Researcher: The target is a cupin domain protein from Shimwellia: MKRPDYIKHWHVLEGPDNAGYPGSDEKFAISTPVARHVGLRRLGVSHIRLPPGRRTSYPYAQSSDELYIYVLEGYPQVWVNGSLHELSPGDSVGFVPGTGLCHTFLNNTAEDVRFLVVEEPPHPDNRTYFPLNPGYAATRHDRWIDHPPQFFGAHDGKPDQLKKPRR

The starting binder is a nanobody: QVQLQESGGGLVQAGGSLRLSCVASGRSIADFLMVWFRQAPGKERKFVAAIGVFSTKYAESVKGRFTISRDNAKNTVHLQMNSLKPEDTAVYYCHSLTGFLQAEYWGKGTQVTVSS

Predicted starting complex, target first:
């Protein structure tokens, strides 16, 4: 059955599970830029699948680009500045750029979590900071040094599976 | 997986021009931030130019001489380098940066050598 090119299912579009950072074997989420696949340029819309035991990124904050994240399925936690908040399907989180609130999303459940992410297309002047990964931050050309001061709770932004001893 | 492959480097006399290309495979890069860096022997990688969806940014040392552009239909980013100087000699790297995941990808680089 033939569908018009502007109608796509995320599952058909999903690519390989290979997001990561240089020098690390940690696996993260699987992102599918669904809006791009139908030709949109001004709206950044992605489907994100977050398998059990993973997080979406190192914790970070941005200076200028907006993020909005909507939970489609599953029960993730959002980590914000060292504190965890439980989420359920239908919850959403918006991150105002420039505030310095650092974030990542964790999946400590046994099932996939899925998000819809709406974001500003990347701006060349956007800067980022990674408070819990200073070695990685030092490699970034877009380091955000003059960010607003932040207070961090005790949680290190890692899902429980990453905290367990490994061989 | 996103793979980035640079081409177009080479040896050129001062005052000359080169056009670098970076072709991506495995995923559309149309909404990525695409960046050119360069690294001279024994030096740190330095930012050259970036192109987002709607805007560009250039290092001061290349403004007016270099132009970054993208061709999303071919999944390619270009760097047009004019009025080349010996200090532009470096390995030029293509780099892409995604948004929400903050994932990044690097090419293996292409050598540009500018003789005086």
């Amino acid at each position: 059955m033939k569908r018009p090119d502007y109608i796509k299912h995320w599952h058909v579009l999903e690519g390989p599970d290979n997001a990561g950072y240089p020098g690390s074997d940690e696996k993260f989420a699987i992102s599918t830029p669904v809006a791009r696949h139908v030709g949109l340029r001004r709206l950044g819309v992605s489907h994100i699948r977050l398998p059990p035991g993973r997080r979406t990124s190192y914790p970070y904050a941005q200076s200028s680009d907006e993020l909005y994240i909507y939970v489609l399925e599953g029960y993730p936690q959002v980590w914000v500045n060292g504190s965890l908040h439980e989420l359920s399907p239908g919850d959403s989180v918006g991150f105002v750029p420039g505030t310095g609130l650092c974030h990542t999303f964790l999946n400590n459940t046994a099932e996939d979590v899925r998000f819809l992410v709406v974001e500003e297309p990347p701006h060349p002047d956007n800067r980022t900071y990674f408070p819990l990964n200073p070695g990685y931050a030092a490699t970034r050309h877009d380091r955000w040094i003059d960010h607003p001061p932040q207070f961090f709770g005790a949680h290190d932004g890692k899902p429980d599976q990453l905290k367990k001893p490994r061989r | 997986q996103v793979q980035l492959q640079e081409s177009g480097g080479g040896l050129v006399q001062a005052g000359g021009s080169l056009r670098l290309s970076c072709v991506a495979s495995g995923r559309s890069i149309a909404d990525f931030l695409m960046v050119w860096f360069r690294q001279a022997p024994g030096k740190e990688r330095k930012f050259v130019a970036a192109i987002g969806v709607f805007s560009t940014k250039y290092a001061e040392s290349v403004k007016g001489r270099f132009t970054i552009s993208r061709d999303n239909a071919k999944n390619t980013v270009h760097l047009q380098m004019n009025s080349l100087k010996p200090e532009d000699t470096a390995v030029y790297y293509c780099h892409s940066l995604t948004g929400f995941l903050q994932a990044e990808y690097w090419g293996k680089g292409t050598q540009v050598t500018v003789s005086s």

Where do they meet?

Modeller: The binder's CDR3 reaches target strands bearing I48, L67 and V117, CDR1 lies by target R36, and CDR2 follows the target's P121–D125 loop. Numbering is sequential, without an antibody scheme. All structures and outcomes here are computed rather than measured.

Researcher: Binder R27 touches target S31 and P33, while binder L33, I51 and F54 line the P121–D125 loop. What happens to affinity with R27Y+L33K+I51L+F54I?

Modeller: Predicted affinity falls. K33 hydrogen-bonds to target P124's backbone, but Y27 and L51 make no steady contact and I54 only grazes the target. The losses probably outweigh that bond.

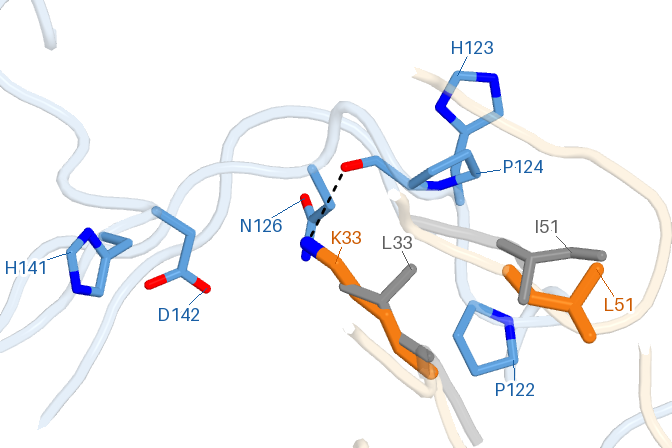
L33K+I51L near target P122 and P124, with old side chains gray, new ones orange and target residues blue. Dashes in these pictures mark polar contacts in a single prediction; the text goes by what most predictions agree on, which may be fewer bonds.

Researcher: Binder F100 nestles among target I48, T56, L67, I69, F105 and V117; binder S28 and Y105 hardly make contact. Should S28P+F100I+Y105I be avoided?

Modeller: Yes, predicted binding drops. Of those six pocket residues, I100 packs against only I48, suggesting that isoleucine cannot fill the ring's space, though the other swaps may contribute.

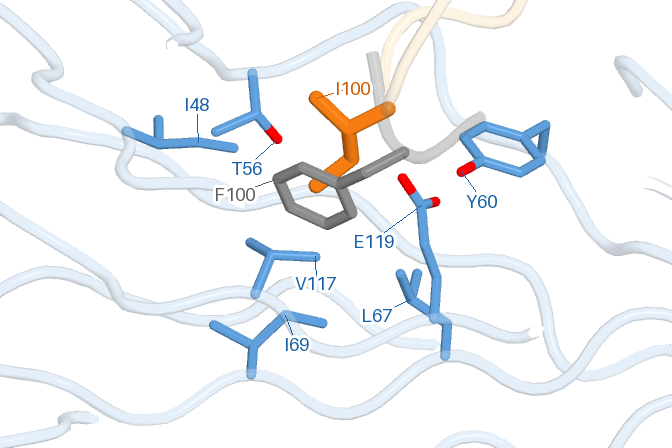
F100I with target I48, L67 and V117.

Researcher: Binder E104 touches target P22 and hydrogen-bonds to Y136. Does E104Q leave affinity intact?

Modeller: Predicted affinity actually increases, so this becomes the best design so far. Q104 rests against target Y136 and hydrogen-bonds to T139's side chain and backbone. The amide may help because it can donate hydrogen bonds as well as accept them.

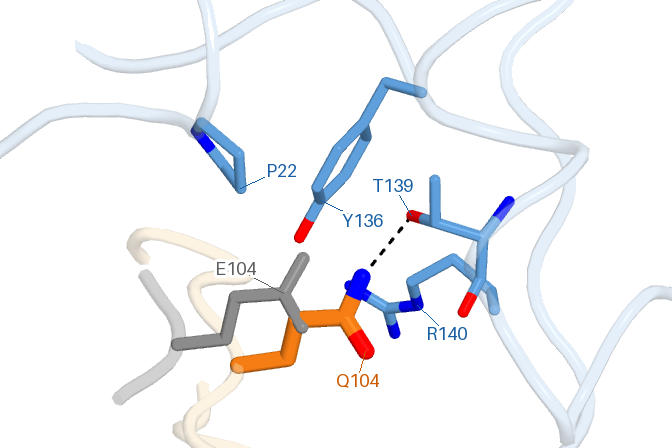
E104Q with target Y136 and T139.

Researcher: F32E+A103L+Q104E reverses that swap. Binder F32 grazes target P122, and A103 skims target G20 and Y21. Is this design predicted to be the better binder?

Modeller: Yes, and all three swaps carry forward. L103 packs against target A19, G20 and Y21, E32 has no steady contact, and E104 bonds to target Y136 again. Leucine's added surface plausibly offsets losing the T139 bonds, but its effect isn't isolated.

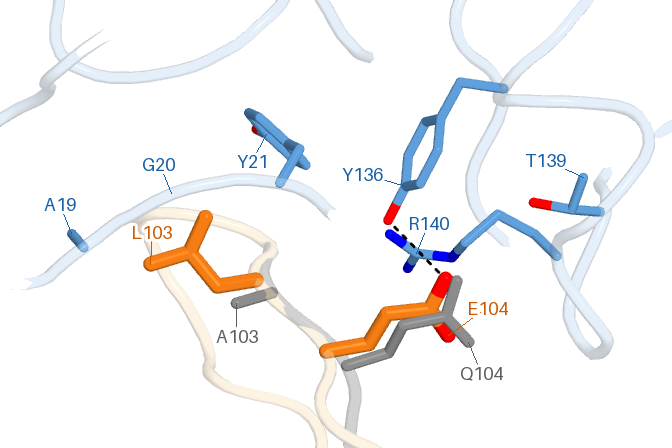
A103L+Q104E with target A19, G20, Y21 and Y136.

Researcher: Binder L33 lies against target H123 and P124. Relative to the best design so far, is L33E tighter or looser?

Modeller: Far looser, in the prediction. E33 only brushes target H141, and binder A50, V53 and K57 lose packing along the P121–D125 loop. A charge probably suits this proline-rich surface poorly.

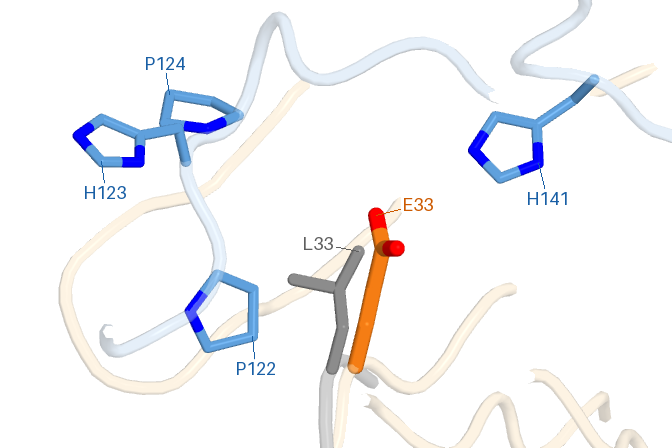
L33E with target H123, P124 and H141.

Researcher: Binder A30 touches target R36, F54 touches target R42 and P121, E104 bonds to target Y136, and E32 has no partner. What does A30E+E32N+F54W+E104Q do to affinity?

Modeller: Computed affinity rises, making this the best design so far. E30 packs against target P33, R36 and H37, hydrogen-bonding to H37. W54 bonds to target R42's backbone, which phenylalanine's ring cannot do, and Q104 regains target T139. N32 stays free. The new bonds may share the credit.

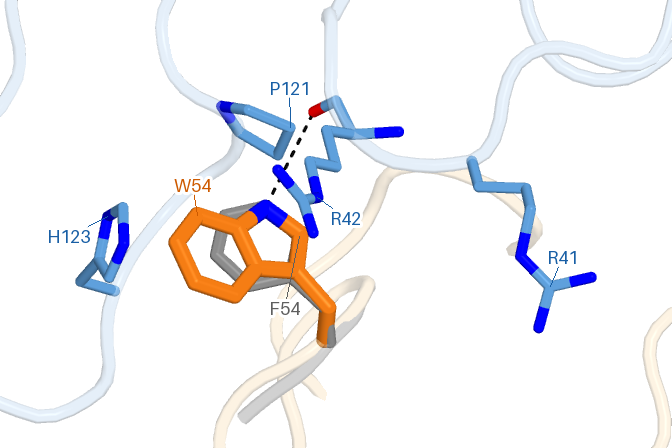
F54W with target R41, R42 and P121.

Researcher: Binder F100 fills the pocket, S55 skims target H123 and P124, and V35 has no steady contact. Should V35A+S55A+F100R be avoided?

Modeller: Yes, predicted binding drops sharply. R100 forms a salt bridge with target E119 but gives up the pocket packing, apparently a poor exchange.

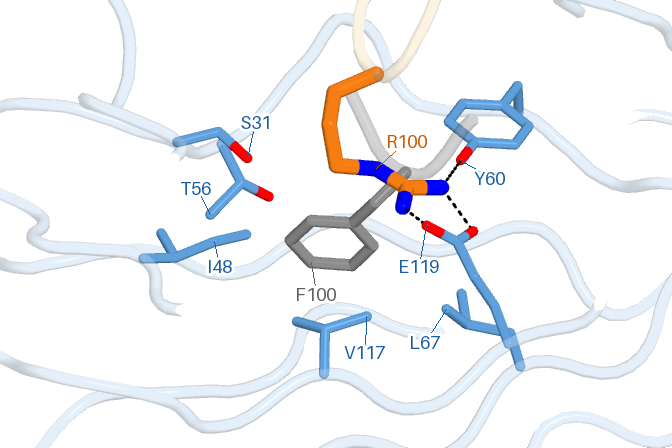
F100R with target I48, V117 and E119.

Researcher: V53W+K57Y+F100L+L103N replaces the pocket ring, V53 on target P121, K57 paired with target D125, and L103 on target A19–Y21. Does affinity survive intact?

Modeller: No, modelled affinity drops steeply. W53 gains packing, but Y57 loses the salt bridge, N103 covers less of its loop, and L100 packs against only target I48 and T56. Several losses probably add up.

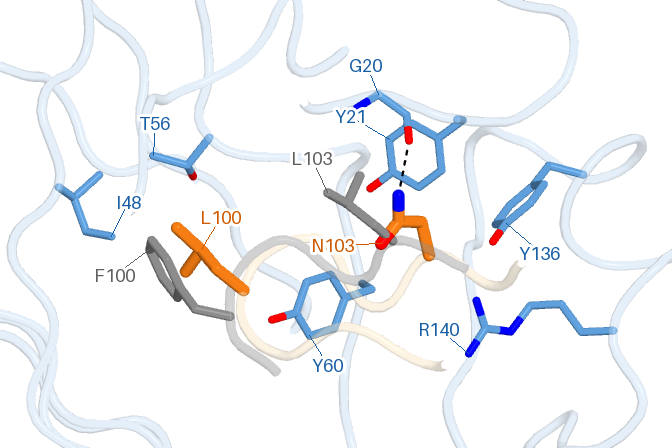
F100L+L103N with target G20, Y21, I48 and T56.

Researcher: Binder G99 lightly touches target Y60, E119 and P122. Is G99D predicted to bind better?

Modeller: No, it is predicted to bind worse. D99 presses against target E119 and P122, and the two acids likely repel.

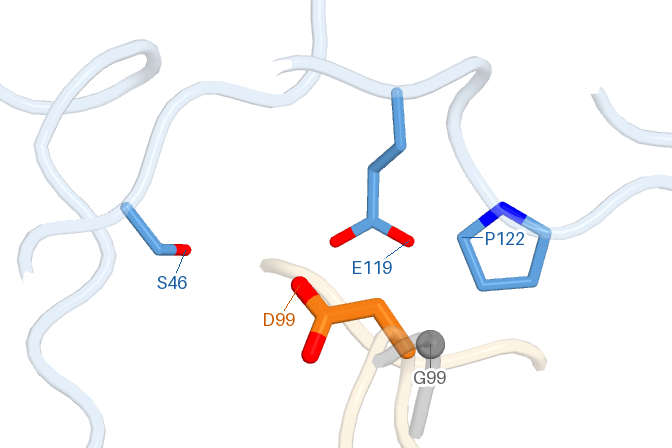
G99D with target S46, E119 and P122.

Researcher: Binder Q102 hydrogen-bonds to target Q62 and R140, L97 touches target H141, V53 touches target P121, and F100 occupies the pocket. Is V53E+L97Y+F100S+Q102Y tighter or looser?

Modeller: It is predicted to be far looser. No reliable bound arrangement emerges, so contacts cannot explain the result. Losing the pocket ring is one plausible cause.

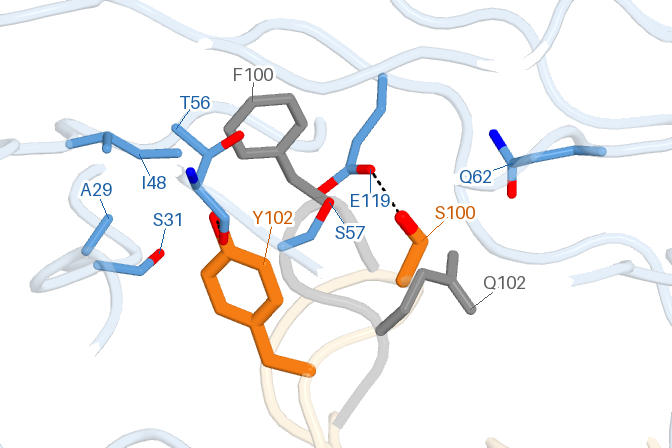
F100S+Q102Y with target I48, Q62 and E119.

Researcher: Binder E30 bonds to target H37, D31 forms a salt bridge with target R36, and A50 touches target P124. What happens with E30Q+D31L+A50P?

Modeller: Predicted affinity falls a long way. Q30 and L31 pack against target R36, and P50 against P124, but both polar links vanish. Removing two acids beside an arginine probably hurts, and proline may strain the binder's backbone.

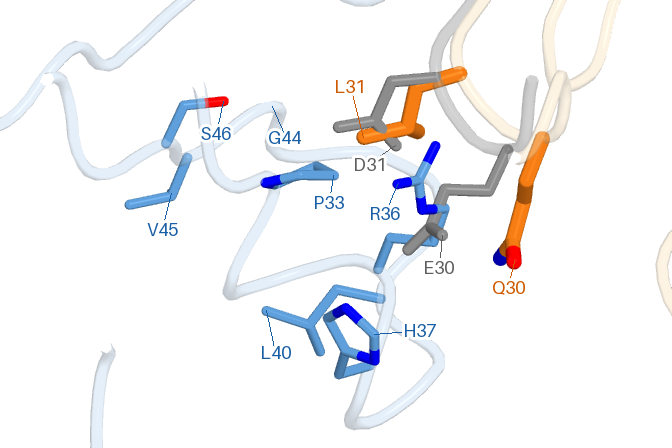
E30Q+D31L with target P33, R36 and H37.

Researcher: Besides its hydrogen bonds, binder Q102 packs against target Y60 and F130. Should Q102W be avoided?

Modeller: Yes, computed binding weakens. W102 reaches target P122, N126 and T128 but loses F130 and the side-chain bond to R140. Glutamine's polar fit seems worth more than bulk.

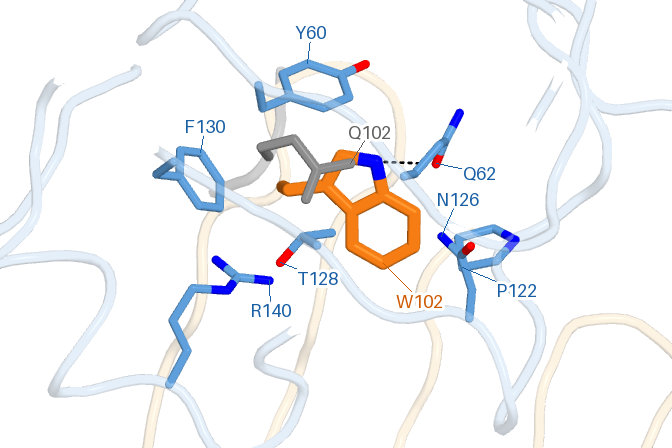
Q102W with target Y60, T128, F130 and R140.

Researcher: E30P+D31Q+H95N+L103H replaces both acids by target R36, H95 grazing target H141, and L103 on target A19–Y21. Is affinity preserved?

Modeller: No, predicted affinity drops. Q31 bonds to the target backbone at L40, R41 and L43, H103 keeps its loop contacts, and N95 has none. The R36 salt bridge and H37 bond disappear again, which may explain the decline.

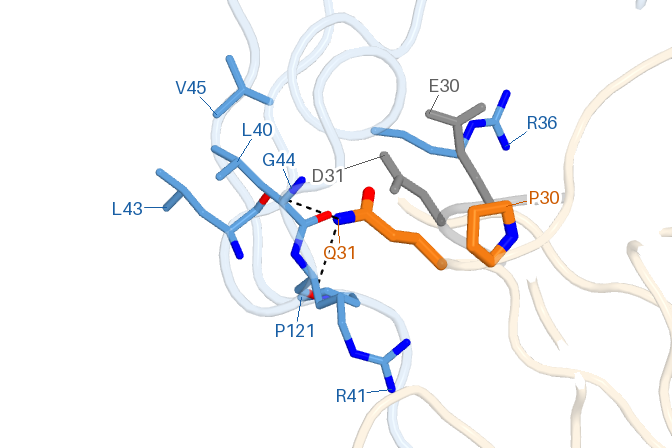
E30P+D31Q with target R36, L40, R41 and L43.

Researcher: Binder G99 sits loosely by target E119 and P122. Is G99M predicted to bind better?

Modeller: No, the prediction is comparable, so glycine stays. M99 packs against target P33, G44, E119 and P122, but some CDR1 contacts slip, perhaps cancelling the gain.

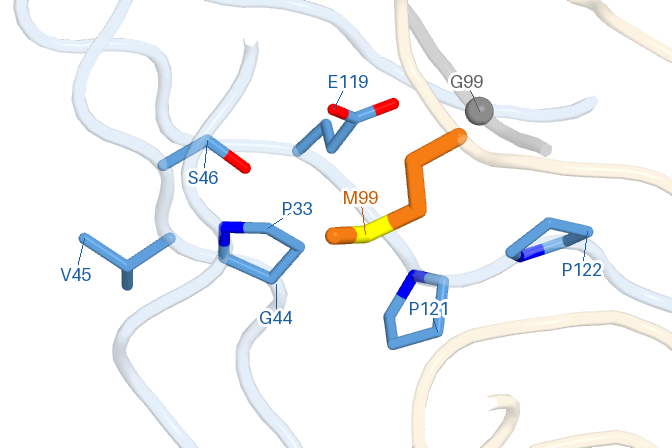
G99M with target P33, G44, E119 and P122.

Researcher: Binder G52 just brushes target P122. Is G52S tighter or looser?

Modeller: Neither; predicted affinity is about the same, and the swap isn't kept. S52 bonds to target P122's backbone and touches P124. Serine seems to fit, but its bond may merely replace one to water.

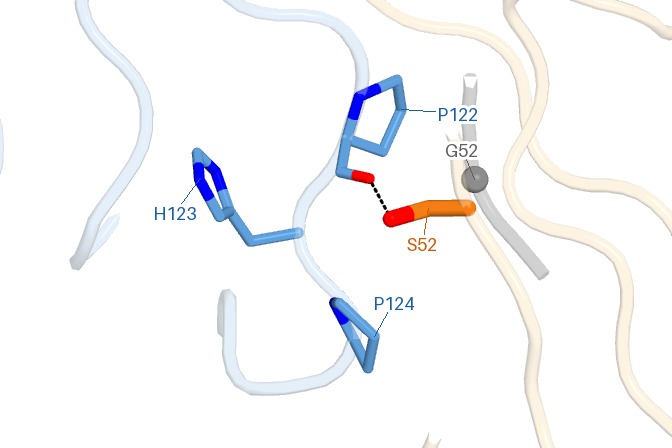
G52S with target P122, H123 and P124.

Researcher: Binder A50 and V53 touch target P124 and P121, F100 fills the pocket, and L101 touches target S31 and T56. What does A50V+V53A+F100W+L101V do?

Modeller: Predicted affinity falls sharply. V50 keeps its contact, and W100 retains the pocket packing but loses a backbone bond to target E119. A53 and V101 shed packing. Tryptophan may displace the loop, though the smaller side chains could matter as much.

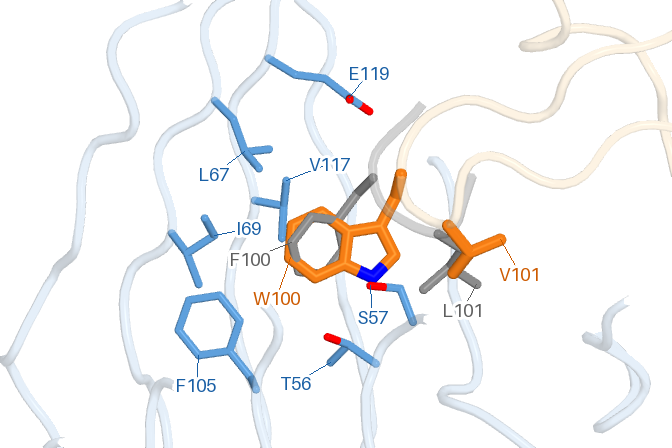
F100W+L101V with target T56, L67, V117 and E119.

Researcher: Which design is best overall?

Modeller: The one carrying A30E+F32N+F54W+A103L+E104Q, predicted to bind far better than the start, with a confidently modelled interface: QVQLQESGGGLVQAGGSLRLSCVASGRSIEDNLMVWFRQAPGKERKFVAAIGVWSTKYAESVKGRFTISRDNAKNTVHLQMNSLKPEDTAVYYCHSLTGFLQLQYWGKGTQVTVSS

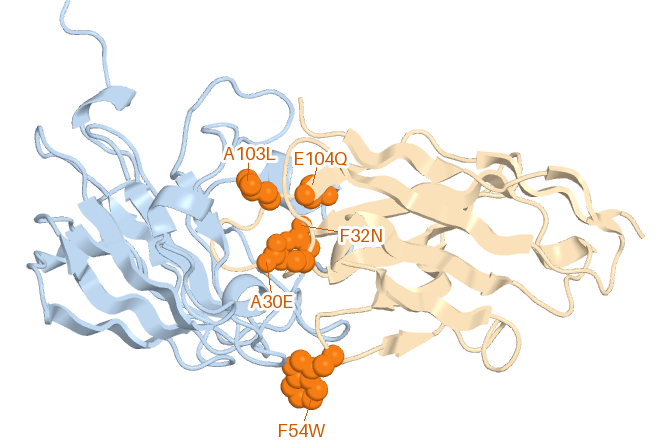
The final complex, with the target pale blue, the binder pale orange and side chains changed from the start as orange spheres.

Researcher: What does this target want from a binder?

Modeller: The predictions favor binder F100 in the hydrophobic pocket; every design replacing it fares worse, though always alongside other swaps. Single swaps support nonpolar L33 against the target's proline-rich loop, Q102 bonding to target R140, and Q104 bonding to target T139. Grouped swaps suggest acids at binder 30 and 31 facing target R36 and H37, tryptophan at 54 beside target R42, and leucine at 103 against target A19–Y21.

They disfavor acids at binder 33 or 99 and tryptophan at 102, while M99 and S52 are merely tolerated. Extra contacts are not expected to help when they cost pocket packing or established polar links.